The target is the Na+-translocating membrane potential-generating system MpsC domain-containing protein from Bacillales.

Target sequence: MNTIDTHTKEQQFSNLVRSYRKEYVGKGPNSIRVSFKDNWAIAHMTGVLSKVESFYLNDKRNESMLHYTRTEKIKQMYKEIDVNEMESLVGAKFVKLFTDIDLNDDEVISIFVFDKSIE

Starting minibinder sequence: SELEEEVEEVIEELESPEDKELKKLYELAKDPKFTKDELLEIIDMYFKLLFNNIRYRIDKKARRYFKVLLRLLEKQVEKVEKAEAEEAAQ

Structure prediction before any mutation:
């Protein structure tokens, strides 16, 4: 029972992440998989860069700015937007985000940290 | 497009210095032809304006306009990449 509920919540969480990124970044990932573990929601995403961002990387001097945009600015975004729906879904308060991007592989790992177990 | 027409109406209502730069960027981005380097500079201006101004992340109107600008820049990227692919095939 809890396993079935957890799987459904993981899918719903991935839909929320897609929605947040589409709304506040301009594009959602091509693929996303979410797994809950203890108080973490672990999102693995691919295809997160827009066509414009991929083109922008044709100048390697732009890598630092884009990396910053896809790490520090994404963390800032989640602090500033309304995450009530995400918190209601998992039954816990959002604490912080860890996130990094591999620009060459167009791949993101994000860990959403909550204040108690969400499994 | 219908979305682009709606955004142009919103832009005319925007008055801040950042909004004036955004309007200028929108007009530049409509240029029918860019070199690769010119387009890279326009995209750089777009990212700097966007990420240096928190309003464009949280204000619903400004985000809609940002999305239209992104779509316009995507079309320009497609044009430049197509032109380069055609030259390489000669």
């Amino acid at each position: 029972m809890n396993t079935i509920d957890t799987h459904t919540k993981e899918q719903q969480f991935s839909n929320l992440v897609r929605s947040y990124r589409k709304e506040y970044v301009g594009k959602g990932p091509n693929s996303i998989r979410v797994s809950f573990k203890d108080n973490w929601a672990i999102a693995h995403m691919t295809g997160v860069l827009s066509k414009v961002e991929s083109f922008y990387l044709n100048d390697k001097r732009n890598e630092s700015m884009l990396h910053y945009t896809r790490t520090e600015k994404i963390k800032q975004m989640y602090k500033e937007i309304d995450v009530n729906e995400m918190e209601s879904l998992v039954g816990a308060k959002f604490v912080k985000l860890f996130t990094d991007i591999d620009l060459n592989d167009d791949e993101v790992i994000s860990i959403f940290v909550f204040d108690k177990s969400i499994e | 497009s219908e979305l682009e027409e709606e955004v142009e109406e919103v832009i005319e209502e925007l008055e801040s210095p950042e909004d004036k730069e955004l309007k200028k960027l929108y007009e530049l981005a409509k240029d029918p032809k860019f070199t690769k380097d010119e387009l890279l500079e326009i995209i750089d201006m777009y990212f700097k304006l966007l990420f240096n101004n928190i309003r464009y992340r949280i204000d619903k109107k400004a985000r809609r306009y940002f999305k239209v600008l992104l779509r316009l820049l995507e079309k320009q990227v497609e044009k430049v990449e197509k032109a380069e692919a055609e030259e390489a095939a000669q």

All structures and effects described here are predictions from a model, and none has been checked by experiment.

## Step 1: F47I

The substitution F47I, in helix 3 of the binder, makes predicted affinity fall sharply. In the starting design, Phe47 rests against target residues Val52, Glu53 and Tyr56, whereas the variant cannot be placed reliably on the target. Isoleucine is also hydrophobic, but it is shorter and branches at the beta carbon, so it probably cannot cover the surface that a flat ring reaches. Phe47 is retained.

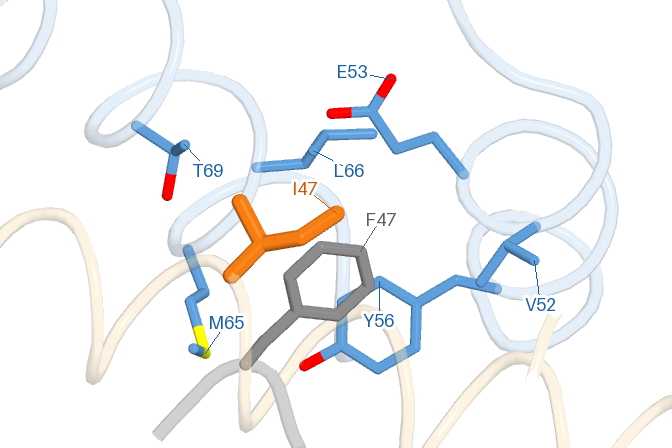
F47I laid onto the earlier pose, with the old side chain gray, the new one orange, and target Val52, Glu53, Tyr56, Met65, Leu66 and Thr69 blue. Throughout, dashed lines are the polar contacts of just the one model drawn; the text follows the consensus of the predictions, so the two can differ.

## Step 2: K48I

At the next position in helix 3, K48I is strongly disfavored by the calculation. Binder Lys48 lies against target Met65, and with isoleucine no dependable binding arrangement emerges. Lysine can lay its flexible hydrocarbon stem along a methionine while keeping its charge in water, a combination that isoleucine presumably fails to replace. The starting design remains the best design so far.

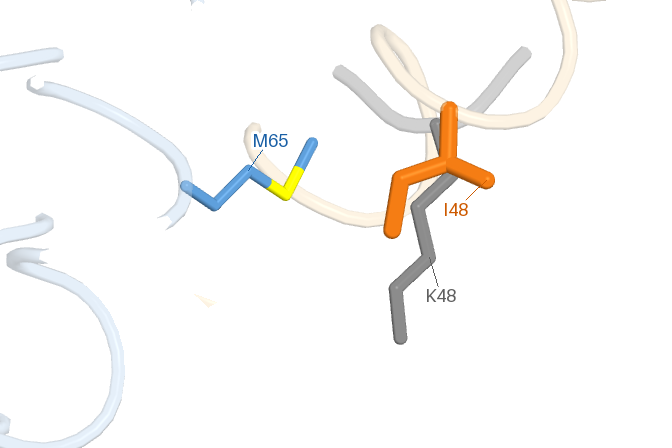
K48I laid onto the earlier pose, with target Met65.

## Step 3: F51Y and R63Y

Together, F51Y in helix 3 and R63Y in helix 5 leave computed binding about the same. Binder Phe51 leans on target Lys73 and forms a backbone hydrogen bond with it, while Tyr51 only grazes that lysine. Binder Tyr63 keeps the arginine's contact with target Tyr24 but loses its salt bridge to target Glu23, and binder Lys60 gains a contact with that same Tyr24.

Gains and losses may cancel, although the pair does not reveal the effect of either substitution alone. Neither is carried forward.

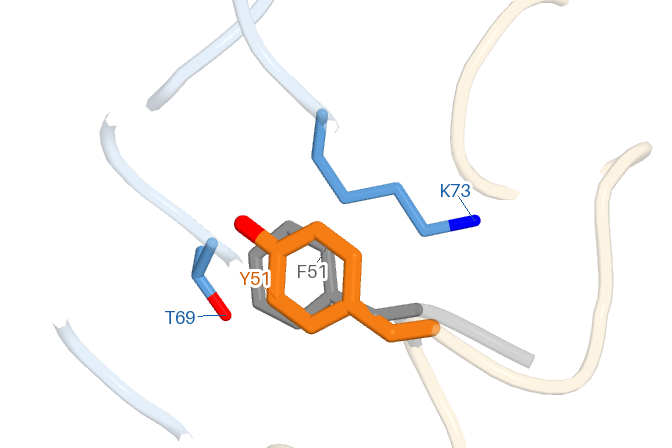
F51Y, with target Thr69 and Lys73.

## Step 4: L73M and V77L

With L73M and V77L, both in helix 5, computed binding goes down. Binder Met73 touches target Val52 just as the leucine does. At binder position 77, leucine keeps the contact with target Phe55 but exchanges target Val52 for Lys51.

Elsewhere, binder Val80 and Glu81 lose target Phe55, and binder Lys36 loses target Asn58, although binder Phe51 gains target Met65. The longer side chains may nudge the end of the helix away from the target, but the effect cannot be assigned to either one. Both are set aside.

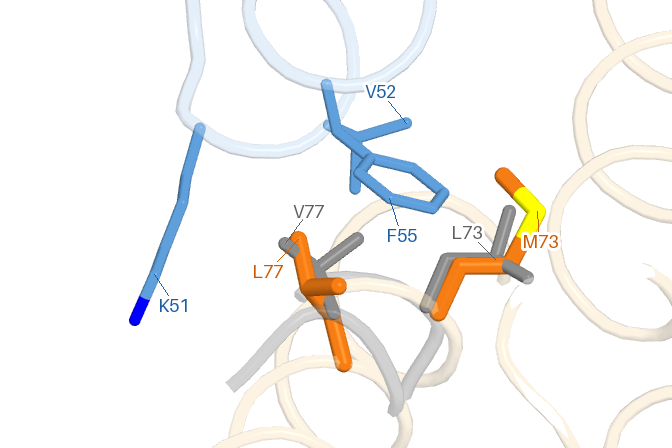
V77L and L73M, with target Lys51, Val52 and Phe55.

## Step 5: L39I

The helix 3 substitution L39I is expected to hurt binding severely. Binder Leu39 sits against the ring of target Phe55, and its isomer gives no convincing complex. Since size and hydrophobicity hardly change, shape is the likely cause: moving the branch next to the backbone alters packing and suits a helix less well. Leu39 stays.

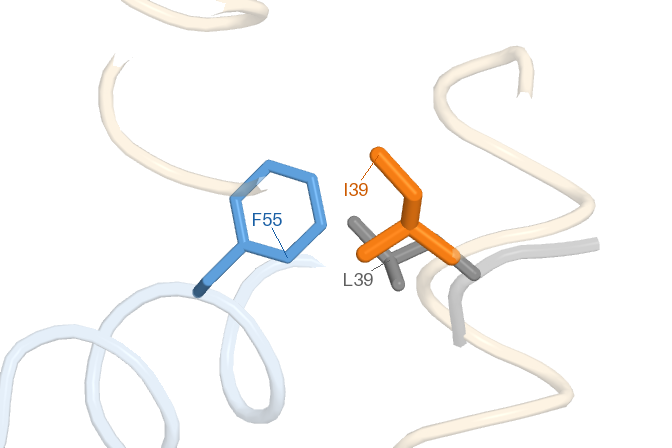
L39I, with target Phe55.

## Step 6: F47N and F66Y

When F47N in helix 3 is combined with F66Y in helix 5, predicted affinity falls steeply. The binder adopts a different pose, in which Asn47 has no lasting partner to replace target Val52, Glu53 and Tyr56. Binder Tyr66 brushes target Arg61, whereas the original Phe66 makes no consistent contact.

A small polar amide is a poor substitute for an aromatic ring, and step 1 suggests that losing binder Phe47 could be enough to explain the result. A contribution from F66Y cannot be excluded. The starting design is kept.

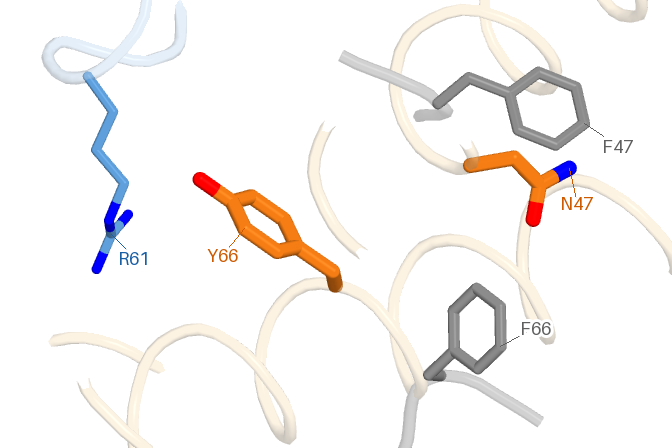
F47N and F66Y, with the old binder laid onto the new pose and target Arg61 drawn.

## Step 7: I43W and I54K

Pairing I43W in helix 3 with I54K in helix 4 is heavily disfavored by the calculation. Beforehand, binder Ile43 nestles among target Val52, Phe55 and Tyr56, and binder Ile54 touches target Glu80. Afterward, the binder has no well-defined position.

Tryptophan may be too bulky for the space that isoleucine fills. A lysine near a glutamate looks attractive in principle, but its own effect cannot be read from this pair. Neither substitution is kept.

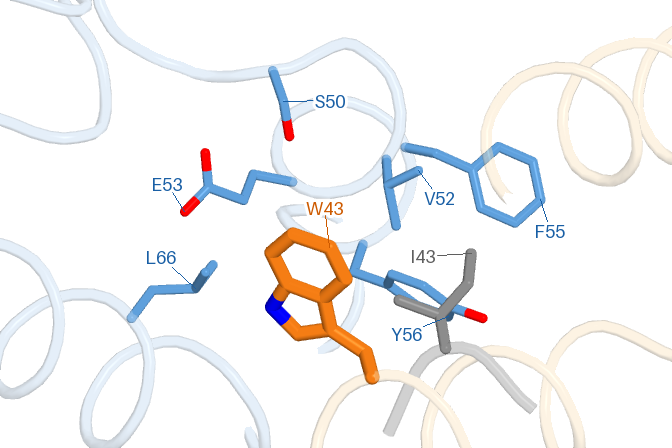
I43W, with target Ser50, Val52, Glu53, Phe55, Tyr56 and Leu66.

## Step 8: D44V and R63W

With D44V in helix 3 and R63W in helix 5, computed binding goes down markedly. In the starting design, binder Asp44 lies against target Tyr56 and hydrogen bonds to it, while binder Arg63 forms a salt bridge with target Glu23 and touches the adjacent Tyr24.

The variant yields no trustworthy pose. Valine has no side-chain hydrogen bond acceptor and tryptophan has no charge, so either loss, or the added bulk of the indole, could be responsible. Both original residues remain.

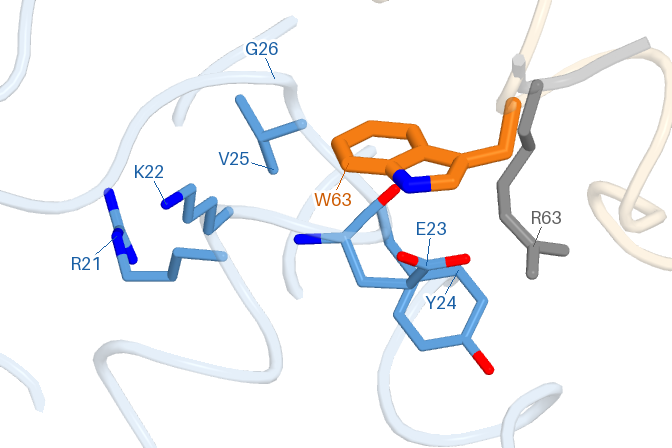
R63W laid onto the earlier pose, with target residues Arg21 through Gly26.

## Step 9: K36V

Introducing K36V in helix 3 causes a large fall in predicted affinity. Binder Lys36 reaches target Phe55 and Asn58, but with valine the placement of the whole binder becomes uncertain. A short, beta-branched side chain probably cannot span the same distance, and it is also less favorable in a helix. The starting sequence is still the best design so far.

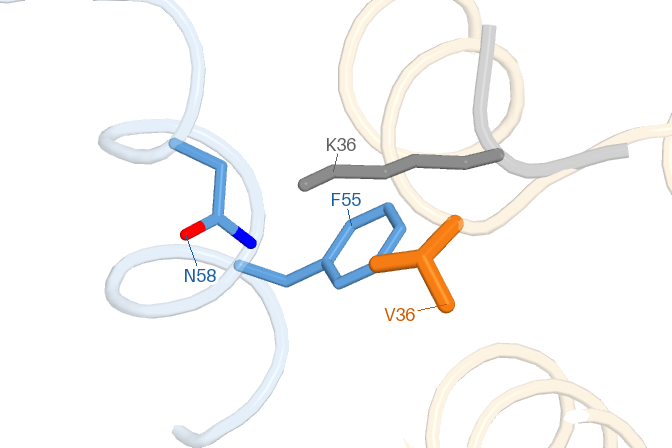
K36V laid onto the earlier pose, with target Phe55 and Asn58.

## Step 10: F51A

The helix 3 substitution F51A is strongly favored by the calculation. Binder Ala51 keeps the backbone hydrogen bond to target Lys73 and now rests against target Tyr68, in place of the phenylalanine's packing against that lysine.

A plausible reading is that an aromatic ring crowds this site, while a methyl group lets the helix settle and stabilizes it as well. This fits step 3, where the variant with tyrosine here brings no gain. The F51A variant becomes the best design so far.

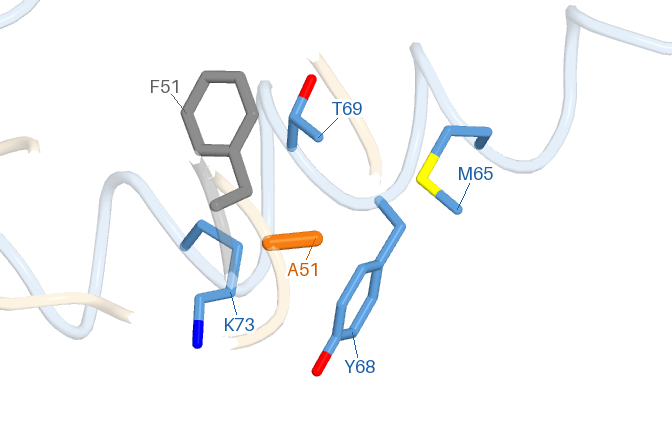
F51A, with target Met65, Tyr68, Thr69 and Lys73.

## Step 11: F47I with Ala51

Applied to the design carrying Ala51, F47I again sends computed binding far down. In this background, binder Phe47 contacts target Glu53, Tyr56, Met65 and Leu66, and the isoleucine variant finds no credible fit. Removing the ring one helical turn away apparently does not make this one dispensable. The design keeps Phe47 and Ala51.

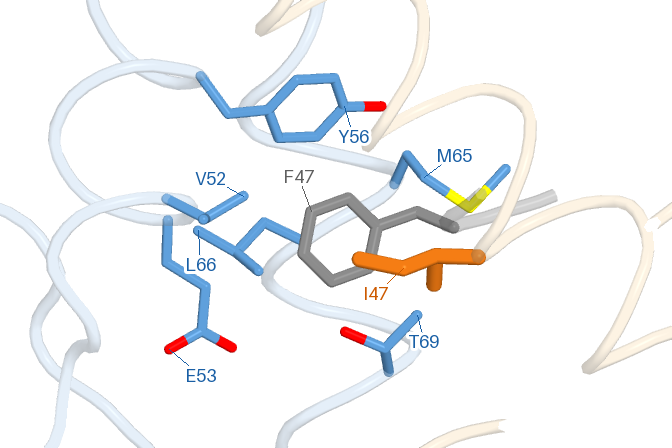
F47I laid onto the earlier pose, with target Val52, Glu53, Tyr56, Met65, Leu66 and Thr69.

## Step 12: L25I

With L25I, in helix 2 of the binder, predicted affinity rises. Neither leucine nor isoleucine at this position makes sustained contact with the target, so the contacts do not explain the gain. An indirect effect on the packing of the binder's own helices is possible. L25I joins F51A in the best design so far.

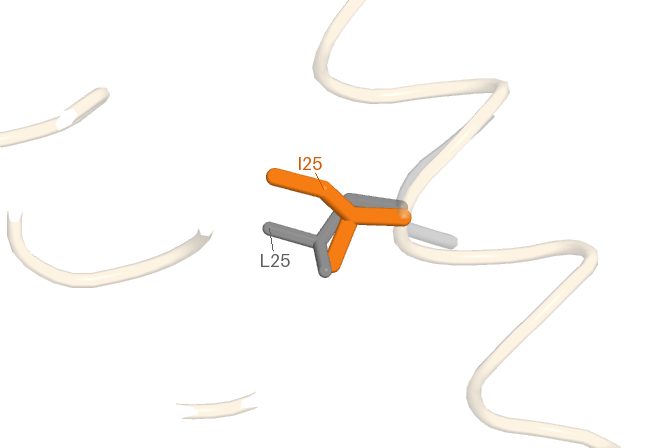
L25I, with no target residue near enough to be drawn.

## Step 13: F47I with Ile25 and Ala51

In the design carrying Ile25 and Ala51, F47I is expected to hurt binding greatly. Binder Phe47 here meets target Val52, Glu53 and Tyr56, and replacing it once more leaves the complex poorly defined. The same result in three backgrounds suggests that the site needs the reach and shape of the ring as well as its hydrophobicity. The substitution is rejected.

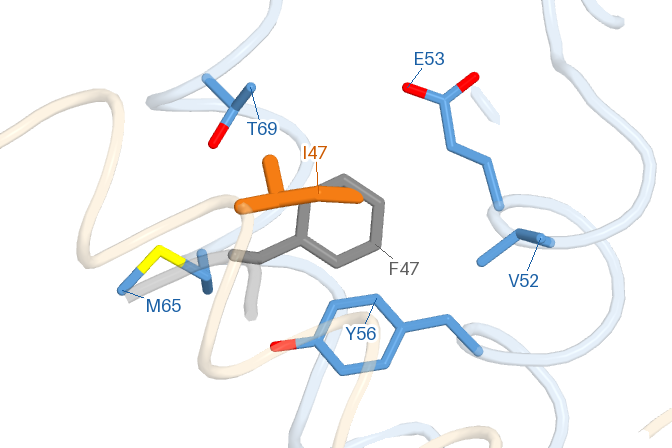
F47I laid onto the earlier pose, with target Val52, Glu53, Tyr56, Met65 and Thr69.

## Step 14: D31K and A62G

The combination of D31K, in a binder loop, and A62G, in helix 5, is expected to help binding. Neither position engages the target consistently before or after the change, but binder Phe47 gains a contact with target Met65.

The charge reversal or the more flexible glycine might subtly alter how the binder sits, though the contacts establish no mechanism and neither substitution is tested alone. Both are carried forward, together with L25I and F51A.

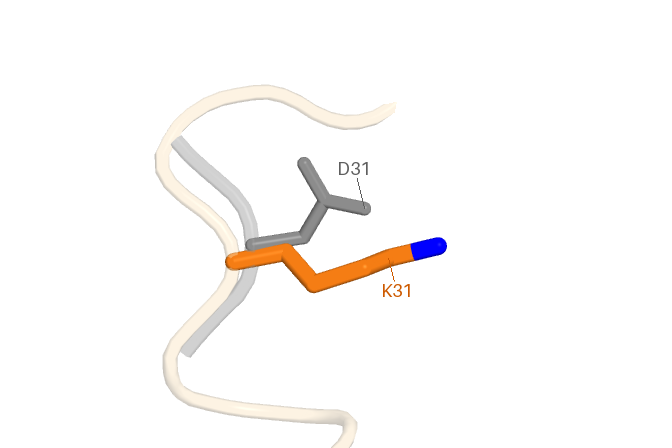
D31K, with no target residue near enough to be drawn.

## Step 15: L39M

In helix 3, L39M leaves predicted affinity essentially unchanged. Binder Met39 lies against target Phe55, as Leu39 does. Set beside step 5, this suggests that the position accepts a hydrophobic side chain that is unbranched at the beta carbon. Methionine offers no clear advantage, so leucine is retained.

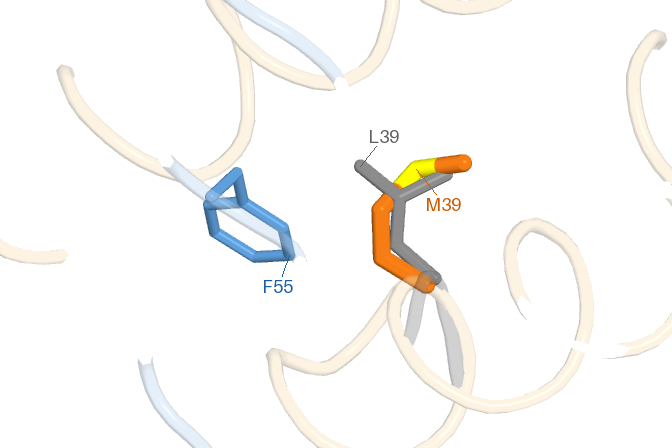
L39M, with target Phe55.

## Step 16: R63Y

Made on its own, R63Y in helix 5 is disfavored by the calculation. Binder Tyr63 preserves the contact with target Tyr24, reaches target Met77 and hydrogen bonds to target Glu80, but it gives up the salt bridge to target Glu23. In addition, binder Ile54 loses target Gln76, and binder Arg57 loses both its packing against target Tyr24 and its hydrogen bond to that residue's backbone.

The new contacts seem not to repay these losses. The neutral result in step 3 comes from a different background and includes F51Y, so the cost may depend on context. Arg63 stays in the binder.

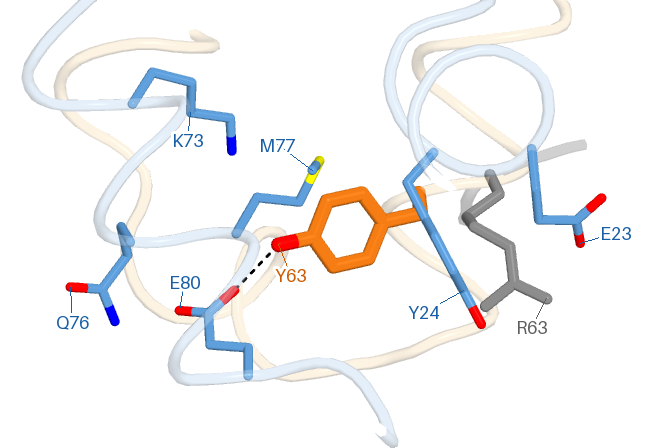
R63Y, with target Glu23, Tyr24, Lys73, Gln76, Met77 and Glu80.

## Step 17: K36M and E74W

When K36M in helix 3 accompanies E74W in helix 5, computed binding goes down sharply. Binder Met36 holds on to target Phe55 but loses target Asn58. Binder Trp74 lies against target Ser50 and Lys51, whereas the glutamate touches target Val52. The salt bridge from binder Glu78 to target Lys51 disappears, as does the packing of binder Arg57 against target Tyr24.

The large indole may disturb the neighboring salt bridge, but K36M could also contribute. Neither substitution is adopted.

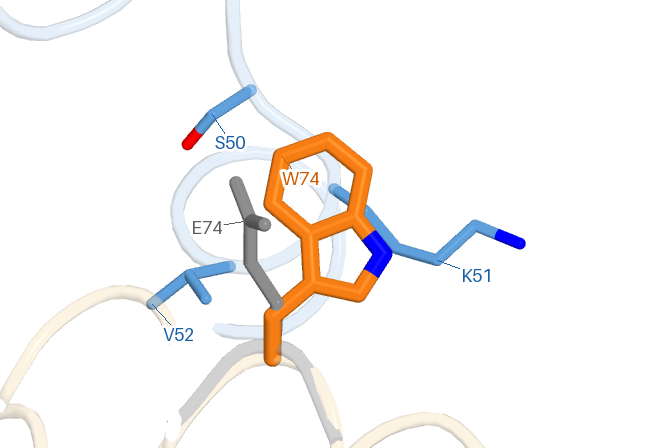
E74W, with target Ser50, Lys51 and Val52.

## The final design

The best design overall is the one from step 14. It carries L25I, D31K, F51A and A62G, and its predicted binding is far better than that of the start, with a confidently modelled interface.

Final sequence: SELEEEVEEVIEELESPEDKELKKIYELAKKPKFTKDELLEIIDMYFKLLANNIRYRIDKKGRRYFKVLLRLLEKQVEKVEKAEAEEAAQ

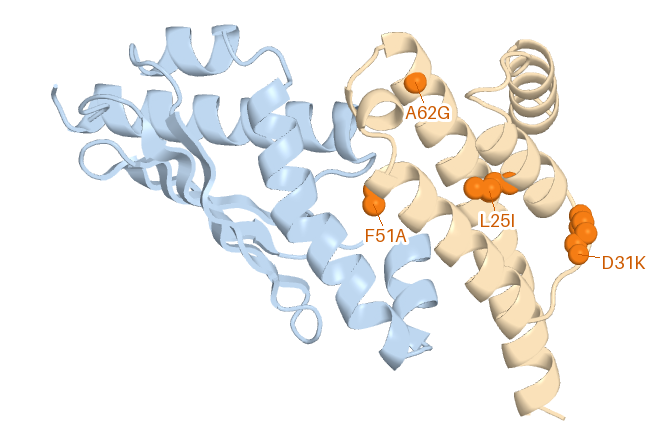
The whole final complex, with the target pale blue, the binder pale orange, and the side chains that differ from the start as orange spheres.

## What the target wants from a binder

The predictions favor a binder that covers the hydrophobic patch of target Val52, Phe55 and Tyr56, extending to Met65 and Leu66. Binder helix 3 does much of this work. It fares best with an aromatic phenylalanine at 47, leucine or methionine at 39, long lysines at 36 and 48, and a small alanine at 51. Binder Ile43 fills the middle of the patch and Asp44 hydrogen bonds to target Tyr56, although these two are varied only alongside other substitutions. From helix 5, binder Leu70, Val77 and Val80 add further nonpolar cover.

Around this patch, the favored design matches charges: binder Arg63 and Lys67 pair with target Glu23, and binder Glu78 with target Lys51. Binder Arg57 also hydrogen bonds to the backbone of target Tyr24. Away from the interface, the calculation prefers Ile25 and the combination of Lys31 and Gly62 in the binder, for reasons the contacts leave open.

The predictions argue against beta-branched residues at binder positions 36, 39, 47 and 48, an aromatic ring at 51, and exchanging the charge at 63 for a ring. On the less direct evidence of paired substitutions, they also discourage tryptophan at 43 or 74, valine at 44, asparagine at 47, and lengthening the side chains at 73 and 77 together.